# Changing an antibody Fv against a 2Fe-2S ferredoxin-type protein

The target is a 2Fe-2S ferredoxin-type domain-containing protein from Acidobacteriota.

Target sequence: MAAPTTLFRPFTRLVKITILGKEFEVPENNPLLRCFQYLAPEAISYGRFCWNGECQSCRISFDLGDESASRAAISCKLMVQDGMRINGLTSEIRYGLRTLDLPKADE

Starting Fv, numbered sequentially along each chain: VH: EVKLLESGGGLVKPGGSLKLSCTASGITISKYGMSWVRQIPEKRLEWVASIQFDGEIEYPDSVAGRFTISRDNVRNILYLQMSSLRSEDTALYYCARDPGLVYWGQGTLVTVSS VL: DIVMTQAAFSNPVTLGTSASISCRSTKSLLFSEDINLLYWYLQKPGQSPQLLIYQASKRFSGVPNRFSSSGSGTDFTLRISRVEAEDVGVYYCAQDYLLPFTFGGGTKLEIK

This is the structural model for those sequences.
């Protein structure tokens, strides 16, 4: 099932991100956790996420390409950026994205 | 080539204010997170502010309410507005580029002394 | 706050031999199965810090392979094989597991 469109911030295009080496297209102008919801609407919608920054369940590690190193962030507060590369997921996020056939953690 | 150049440091009395600048070249700072990190005279490094590429801002409790990070994306300048300065704020202040603090400037010295 | 602890000095080393620098955190930095949220920086004399290692084990671009890092959870070690004169400086570990982001006190590498 698709997530209700009223939950998303307005967008006119999709941007490309990489999750554990696999490419996806997700809505611009939205928090990354909302983009995960776009990709896996049922599992993320019913996941145990606070959506307000108070819990650590939505944490990820990301970089912005070859001239950066990874940094942790909470995906419910991190706005998506074209070219963002997600290289670490909490168990909660990895389970929520299980239908995406992501590579094992050794990347 | 990426260069970060801090300026605006100096001597200020306790309770005073000072605004630091970090002029960037070779990168567009609006595409990256940026941080201020200070080095206390005993050579301890302490994070003091971050602004993410999307504008999210974070401070430690030691400076929250006294320091304000901001940026001018047109001029490619990062700022740190410091107010209510205390002697423990005396340090060399660096700007650095996130993720991972991979580029640092040379620092600008702030001395808070009566 | 997570406290990062380092000894202030390494044992002095002879050029061409190996050195180890330890870092301990008051809380586990293990984020996921193989990712610890730990950084290593080097500050050479008169210079700004430079990134060496991120995620406890990954070398940043341009860092020689004689630098390696190991450890997980609360105990981490930076190892420098075949120490060169340019390796002199202060080595800092840092964590971004929880706010506030914190640095260790630094370990000065000394040459005999």
């Amino acid at each position: 099932m698709a997530a209700p469109t009223t939950l998303f911030r307005p967008f006119t295009r999709l941007v490309k991100i990489t999750i554990l080496g696999k490419e996806f297209e997700v809505p611009e102008n939205n928090p990354l956790l909302r983009c995960f919801q776009y990709l896996a609407p049922e599992a993320i919608s019913y996941g145990r996420f606070c959506w307000n920054g108070e819990c650590q369940s939505c944490r990820i590690s990301f970089d912005l390409g070859d001239e950066s190193a990874s940094r942790a962030a909470i995906s419910c507060k991190l706005m998506v950026q074209d070219g963002m590369r997600i290289n670490g997921l909490t168990s909660e996020i990895r389970y929520g994205l299980r239908t995406l056939d992501l590579p094992k953690a050794d990347e | 080539e990426v260069k970060l150049l801090e300026s605006g440091g100096g001597l200020v009395k306790p309770g005073g204010s000072l605004k630091l600048s970090c002029t960037a070249s070779g990168i567009t700072i609006s595409k990256y997170g940026m941080s201020w990190v200070r080095q206390i005279p005993e050579k301890r490094l302490e994070w003091v502010a971050s602004i993410q590429f999307d504008g999210e801002i974070e401070y430690p409790d030691s400076v929250a309410g006294r320091f304000t990070i901001s940026r001018d994306n047109v001029r490619n300048i990062l700022y740190l507005q410091m107010s209510s300065l205390r002697s423990e704020d005396t340090a060399l202040y660096y700007c650095a580029r996130d993720p991972g603090l991979v580029y640092w400037g040379q620092g600008t010295l702030v001395t808070v002394s009566s | 706050d997570i406290v990062m602890t380092q000894a202030a000095f390494s044992n002095p080393v002879t050029l061409g031999t190996s050195a180890s620098i330890s870092c301990r955190s008051t809380k586990s930095l293990l984020f996921s199965e193989d990712i610890n949220l730990l950084y290593w920086y080097l500050q050479k004399p008169g210079q700004s810090p430079q990134l060496l290692i991120y995620q406890a084990s990954k070398r940043f671009s341009g860092v020689p392979n004689r630098f390696s890092s190991s450890g997980s959870g609360t105990d981490f070690t930076l190892r420098i094989s075949r120490v060169e004169a340019e390796d002199v400086g202060v080595y800092y570990c840092a964590q971004d597991y929880l706010l506030p982001f914190t640095f260790g006190g630094g370990t000065k590498l000394e040459i005999k």

All structures and binding changes here are computed predictions, not laboratory measurements.

## 1. VL L37F and VL Y39G

One would expect the VL L37F and Y39G mutant to bind more weakly than the reference, which is the best design so far and here the starting Fv. In the reference, VL L37 rests against target A72, and VL Y39 hydrogen bonds to the backbone of target S70. Glycine cannot supply that side-chain bond, and phenylalanine may crowd the alanine. The mutant has no reliable pose to test either idea and is dropped.

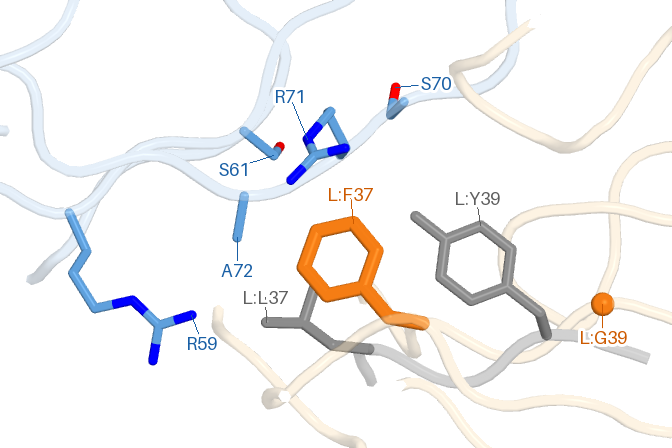
VL L37F and Y39G near target R59, S61, S70, R71 and A72, with old side chains gray, new ones orange and target residues blue. The close-ups each come from a single predicted structure, whose polar contacts are dashed; the text counts only contacts that most of the models share.

## 2. VH D98Q and VL Y39Q

In terms of binding, VH D98Q with VL Y39Q presumably makes the Fv far inferior to the reference. VH D98 forms a salt bridge with target R71, which neutral glutamine cannot reproduce. At VL 39, glutamine may be too short to reach the target S70 backbone. The mutant's placement is uncertain, and neither change is kept.

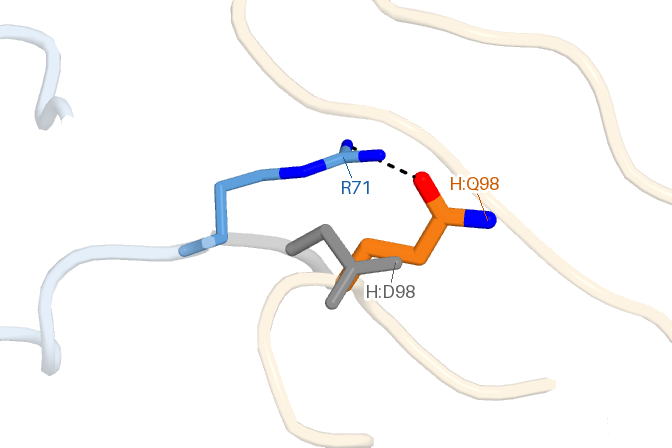
VH D98Q beside target R71.

## 3. VH G100N and VL Y54F

If VH G100N and VL Y54F are applied, predicted binding falls sharply, and the reference stands. VH G100 only grazes target A69, while the framework residue VL Y54 lies against target A69 and S70. Phenylalanine preserves that ring, so suspicion falls on adding a side chain at the glycine, where space or backbone geometry may forbid it. With paired changes and no dependable pose, this remains an inference.

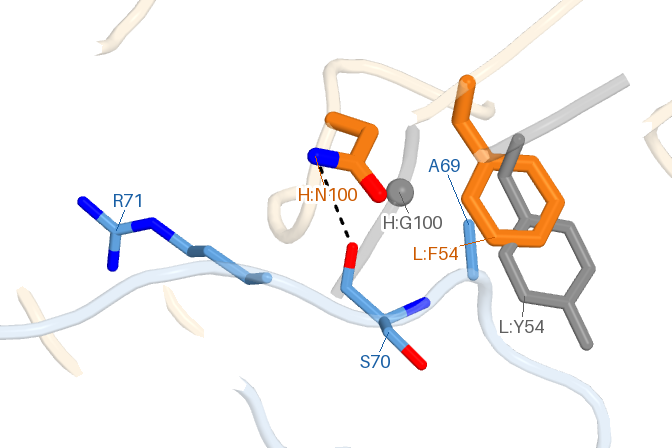
VL Y54F and VH G100N near target A69, S70 and R71.

## 4. VH P99K and VL F31V

The VH P99K and VL F31V mutant is expected to bind much more weakly than the reference and is discarded. VH P99 nestles among target F62, L64, S68 and R71, and its backbone hydrogen bonds to that of target A69. Lysine would loosen CDR-H3 and bring positive charge near the arginine. VL F31 covers target R59, I60, G88, L89 and T90, a surface valine may be too short to span. No convincing pose emerges.

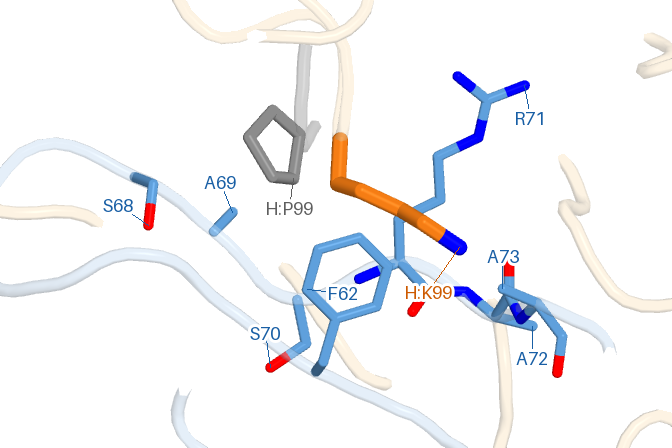
VH P99K, laid onto the earlier design's pose, among target F62, S68, A69, S70, R71, A72 and A73.

## 5. VH K31E and VH D98S

Combining VH K31E with D98S presumably leaves the Fv a far poorer binder than the reference, which stays. VH K31 bonds to target Q81 through its backbone, so glutamate could in principle keep that bond, although it reverses the charge. Serine at VH 98 gives up the salt bridge to target R71. The pose is unresolved, but the result resembles mutant 2, suggesting that this acid matters.

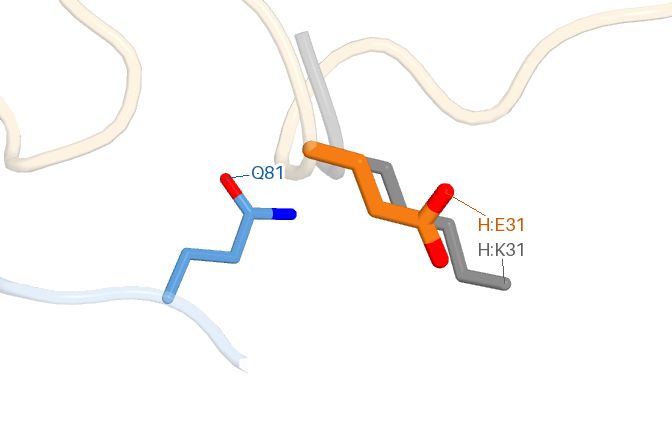
VH K31E, laid onto the earlier design's pose, beside target Q81.

## 6. VL Y54I and VL Y97E

With VL Y54I and Y97E applied, predicted binding stays about flat. Glutamate at VL 97 retains the backbone hydrogen bond to target R59 and adds a salt bridge to it. Isoleucine at VL 54 still meets target A69 but no longer S70. VL Q55 also loses touch with target S70, as does VH P99 with target S68. The new charge pair may offset looser packing, and the reference is unchanged.

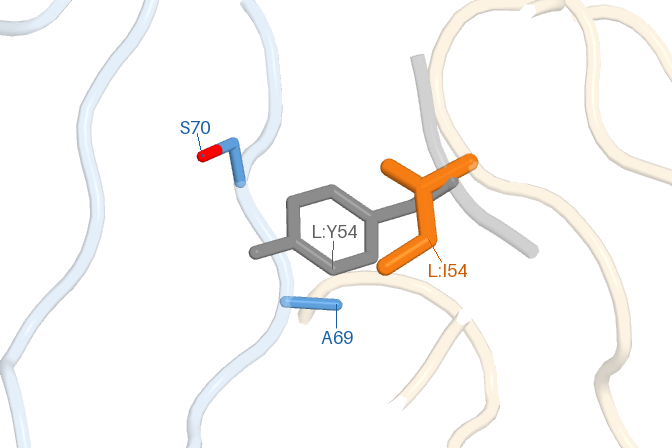
VL Y54I near target A69 and S70.

## 7. VL F31L and VL Y97L

One would expect the VL F31L and Y97L mutant to bind more tightly, and it becomes the reference. VL L31 covers the same target residues as the phenylalanine, and VL L97 keeps the backbone bond to target R59. The gains appear elsewhere: VH P99 now meets target S70, VH V102 meets target A69, and VL F60 meets target S68. The smaller side chains may let the Fv settle closer to this target loop, though neither can be credited alone.

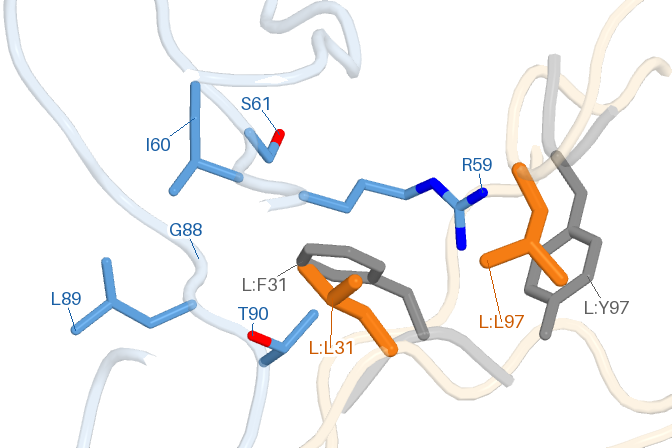
VL F31L and Y97L near target R59, I60, S61, G88, L89 and T90.

## 8. VH D54E and VL L31F

For binding, VH D54E with VL L31F is presumably far inferior to the reference, and both changes are set aside. VH D54 sits against target M79, where a longer acid may fit poorly. Restoring phenylalanine at VL 31 could undo the closer seating, but the starting Fv holds a pose with that residue and this mutant has no trustworthy one. The reversal alone is therefore an incomplete explanation.

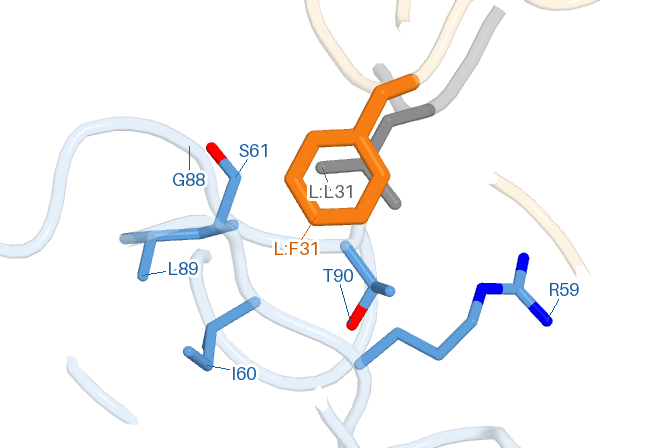
VL L31F beside target R59, I60, S61, G88, L89 and T90.

## 9. VH Y32S and VH F53L

If VH Y32S and F53L are introduced, binding is predicted to drop steeply, so the reference remains. VH Y32 leans on target L64, and VH F53 lies across target M79, V80 and Q81. Both changes replace a broad ring with something smaller, plausibly leaving the leucine and methionine poorly covered. The mutant cannot be placed with confidence.

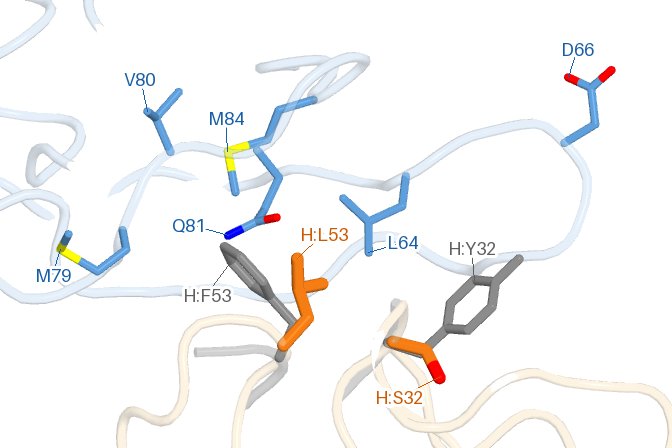
VH F53L and Y32S near target L64, D66, M79, V80, Q81 and M84.

## 10. VH Y32R and VL L97V

The VH Y32R and VL L97V mutant should, by prediction, bind far more weakly than the reference and is not retained. Arginine at VH 32 offers a charged group where target L64 has an aromatic partner. Valine at VL 97 could still make the backbone bond to target R59, though its branching near the main chain might disturb the geometry. No firm pose is available to separate these effects.

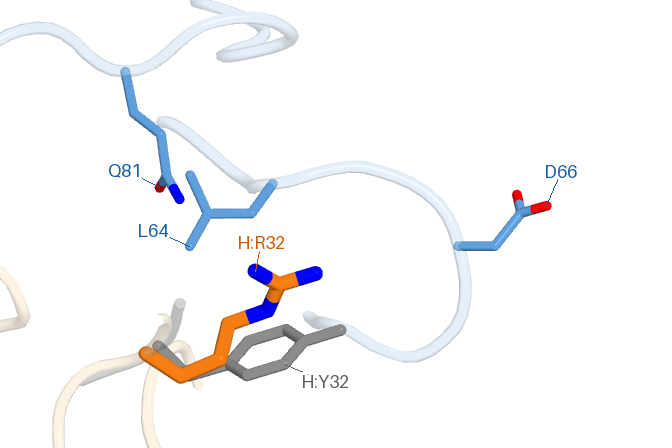
VH Y32R near target L64, D66 and Q81.

## 11. VL S32N and VL D34S

In terms of binding, VL S32N with D34S presumably makes the Fv superior, and this mutant is the new reference. Asparagine at VL 32 preserves the serine's hydrogen bond to the backbone of target L89. VL D34 has no steady contact, whereas its replacement brushes target A105 and D106. Removing a negative charge near target D106 may ease repulsion, although the asparagine could also contribute.

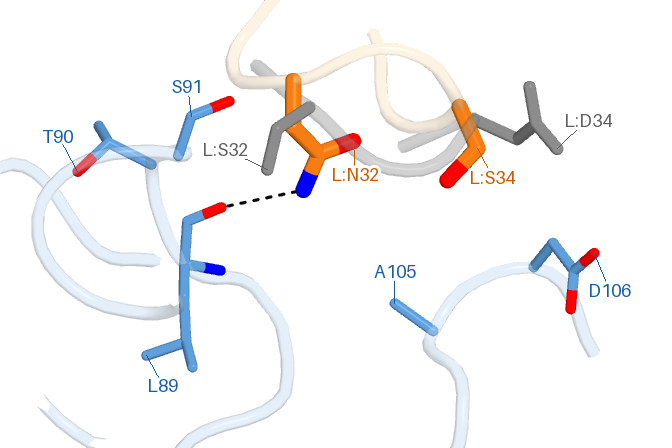
VL S32N and D34S near target L89, T90, S91, A105 and D106.

## 12. VH F53R and VL L97F

Applying VH F53R and VL L97F lowers predicted binding, and neither is carried forward. Arginine at VH 53 still touches target Q81 but loses M79, a natural partner for a nonpolar ring. VL F97 adds contact with target Q56 and a backbone bond to R59, while neighboring VL L98 loses Q56. The backbone bonds from VH K31 to target Q81 and from VH P99 to target A69 also vanish, suggesting that VH sits less snugly.

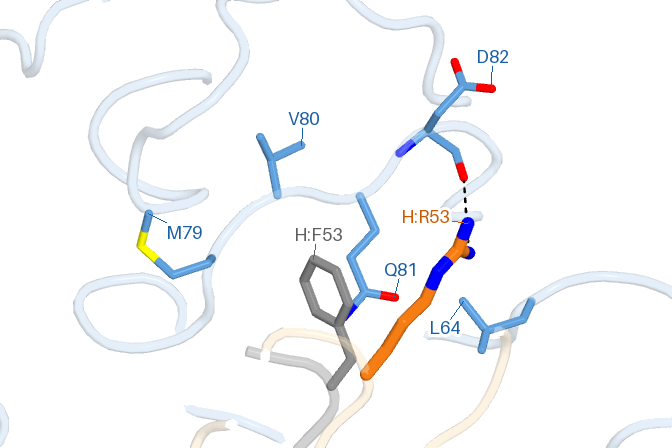
VH F53R near target L64, M79, V80, Q81 and D82.

## 13. VH I29L and VH G100Y

One would expect the VH I29L and G100Y mutant to bind far more weakly, leaving the reference in place. VH I29 has no steady target contact, but VH G100 skims target A69, S70 and R71. A tyrosine there would probably collide with the target or distort CDR-H3. As with mutant 3, replacing this glycine accompanies the loss of a credible pose, though again it is not changed alone.

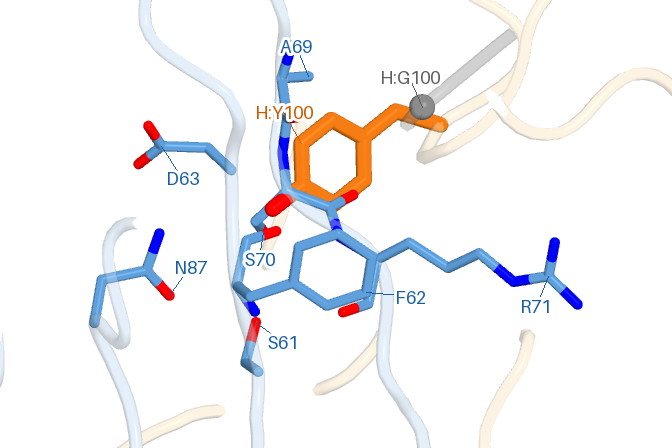
VH G100Y, laid onto the earlier design's pose, near target S61, F62, D63, A69, S70, R71 and N87.

## 14. VH I29F and VH E56D

VH I29F with E56D presumably yields a better binder, which takes over as the reference. Neither position makes steady contact with the target before or after. Elsewhere, VH K31 gains contact with target L64, and VH Y103 loses a hydrogen bond to target E67. A subtle reshaping of CDR-H1 or CDR-H2 is possible, but the contacts do not explain the gain.

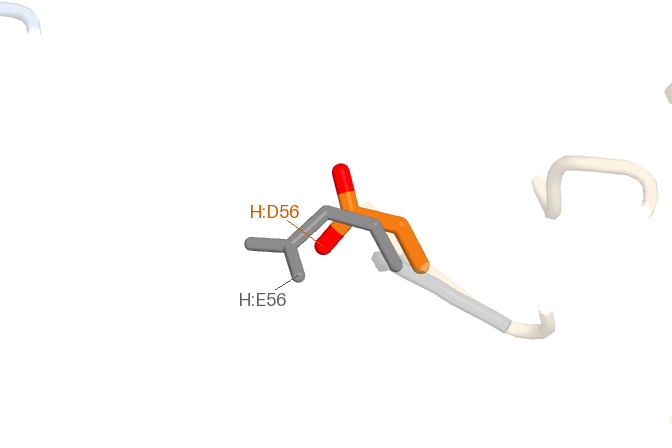
VH E56D, with no target residue close enough to be drawn.

## 15. VL Y54L and VL F60L

If VL Y54L and F60L are made, binding is expected to go down sharply, and the mutant, which lacks a reliable pose, is dropped. The two rings line one target loop, VL Y54 at A69 and S70 and VL F60 at E67 and S68. Mutant 6 tolerates isoleucine at VL 54, so that ring is not always needed. Losing VL F60, or both rings together, may leave the loop unsupported.

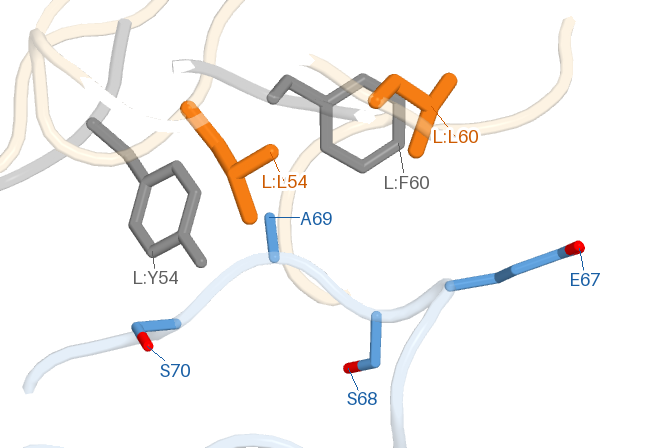
VL Y54L and F60L along target E67, S68, A69 and S70.

## 16. VH Y32L and VH F53Y

The VH Y32L and F53Y mutant is expected to bind much more weakly than the reference and is not adopted. VH Y53 keeps contact with target M79 and Q81 and adds hydrogen bonds to the backbone of target M79 and V80, while VH D98 gains contact with target R71. However, VH L32 hardly reaches target L64, and VH K31 loses it. Uncovering that leucine plausibly outweighs the new bonds, in keeping with mutants 9 and 10.

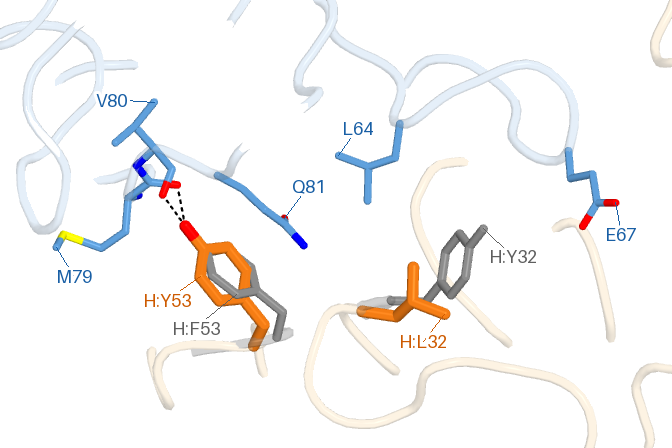
VH F53Y and Y32L near target L64, E67, M79, V80 and Q81.

## What the predictions favor for this target

The best design is mutant 14, carrying VH I29F and E56D with VL F31L, S32N, D34S and Y97L. It is predicted to bind far better than the starting Fv, with moderate confidence in the modelled interface.

Final sequence: VH: EVKLLESGGGLVKPGGSLKLSCTASGITFSKYGMSWVRQIPEKRLEWVASIQFDGDIEYPDSVAGRFTISRDNVRNILYLQMSSLRSEDTALYYCARDPGLVYWGQGTLVTVSS VL: DIVMTQAAFSNPVTLGTSASISCRSTKSLLLNESINLLYWYLQKPGQSPQLLIYQASKRFSGVPNRFSSSGSGTDFTLRISRVEAEDVGVYYCAQDLLLPFTFGGGTKLEIK

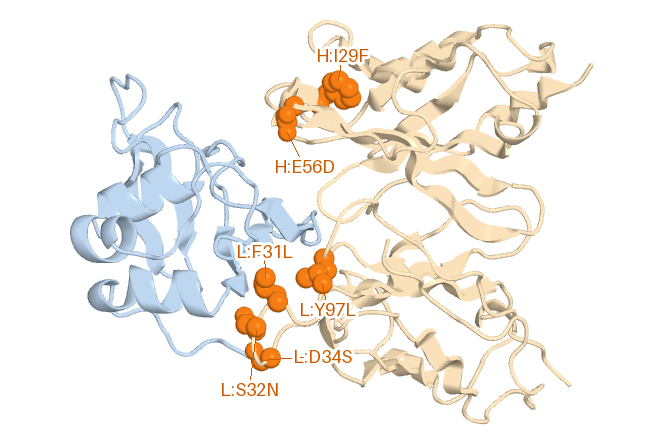
The final complex, with the target pale blue, the Fv pale orange and side chains that differ from the start as orange spheres.

Because every mutant pairs its changes, preferences at single positions are inferred. At the center, the predictions favor a compact CDR-H3, with VH P99 against target F62, L64 and S68 to R71, and glycine at VH 100. Target R71 appears to suit acidic neighbors. VH E58 supplies its salt bridge in the final model, and VH D98 seems worth keeping although it is no longer a steady contact.

Around this center, the predictions favor aromatic rings at VH 32 for target L64, VH 53 for target M79 and VL 60 for target E67 and S68, with VL Y54 alongside. Leucines at VL 31 and 97 suit the surface around target R59. Polar side chains should meet the exposed target backbone, as VL N32 does at L89 and VL Y39 at S70, and a small neutral residue is favored at VL 34 near target D106.

The changes to avoid are those that add bulk or positive charge at VH 99 and 100, neutralize VH D98, remove VL Y39, or strip the rings from target L64 and M79. A new salt bridge or hydrogen bond is no assurance of better predicted binding when packing is lost elsewhere.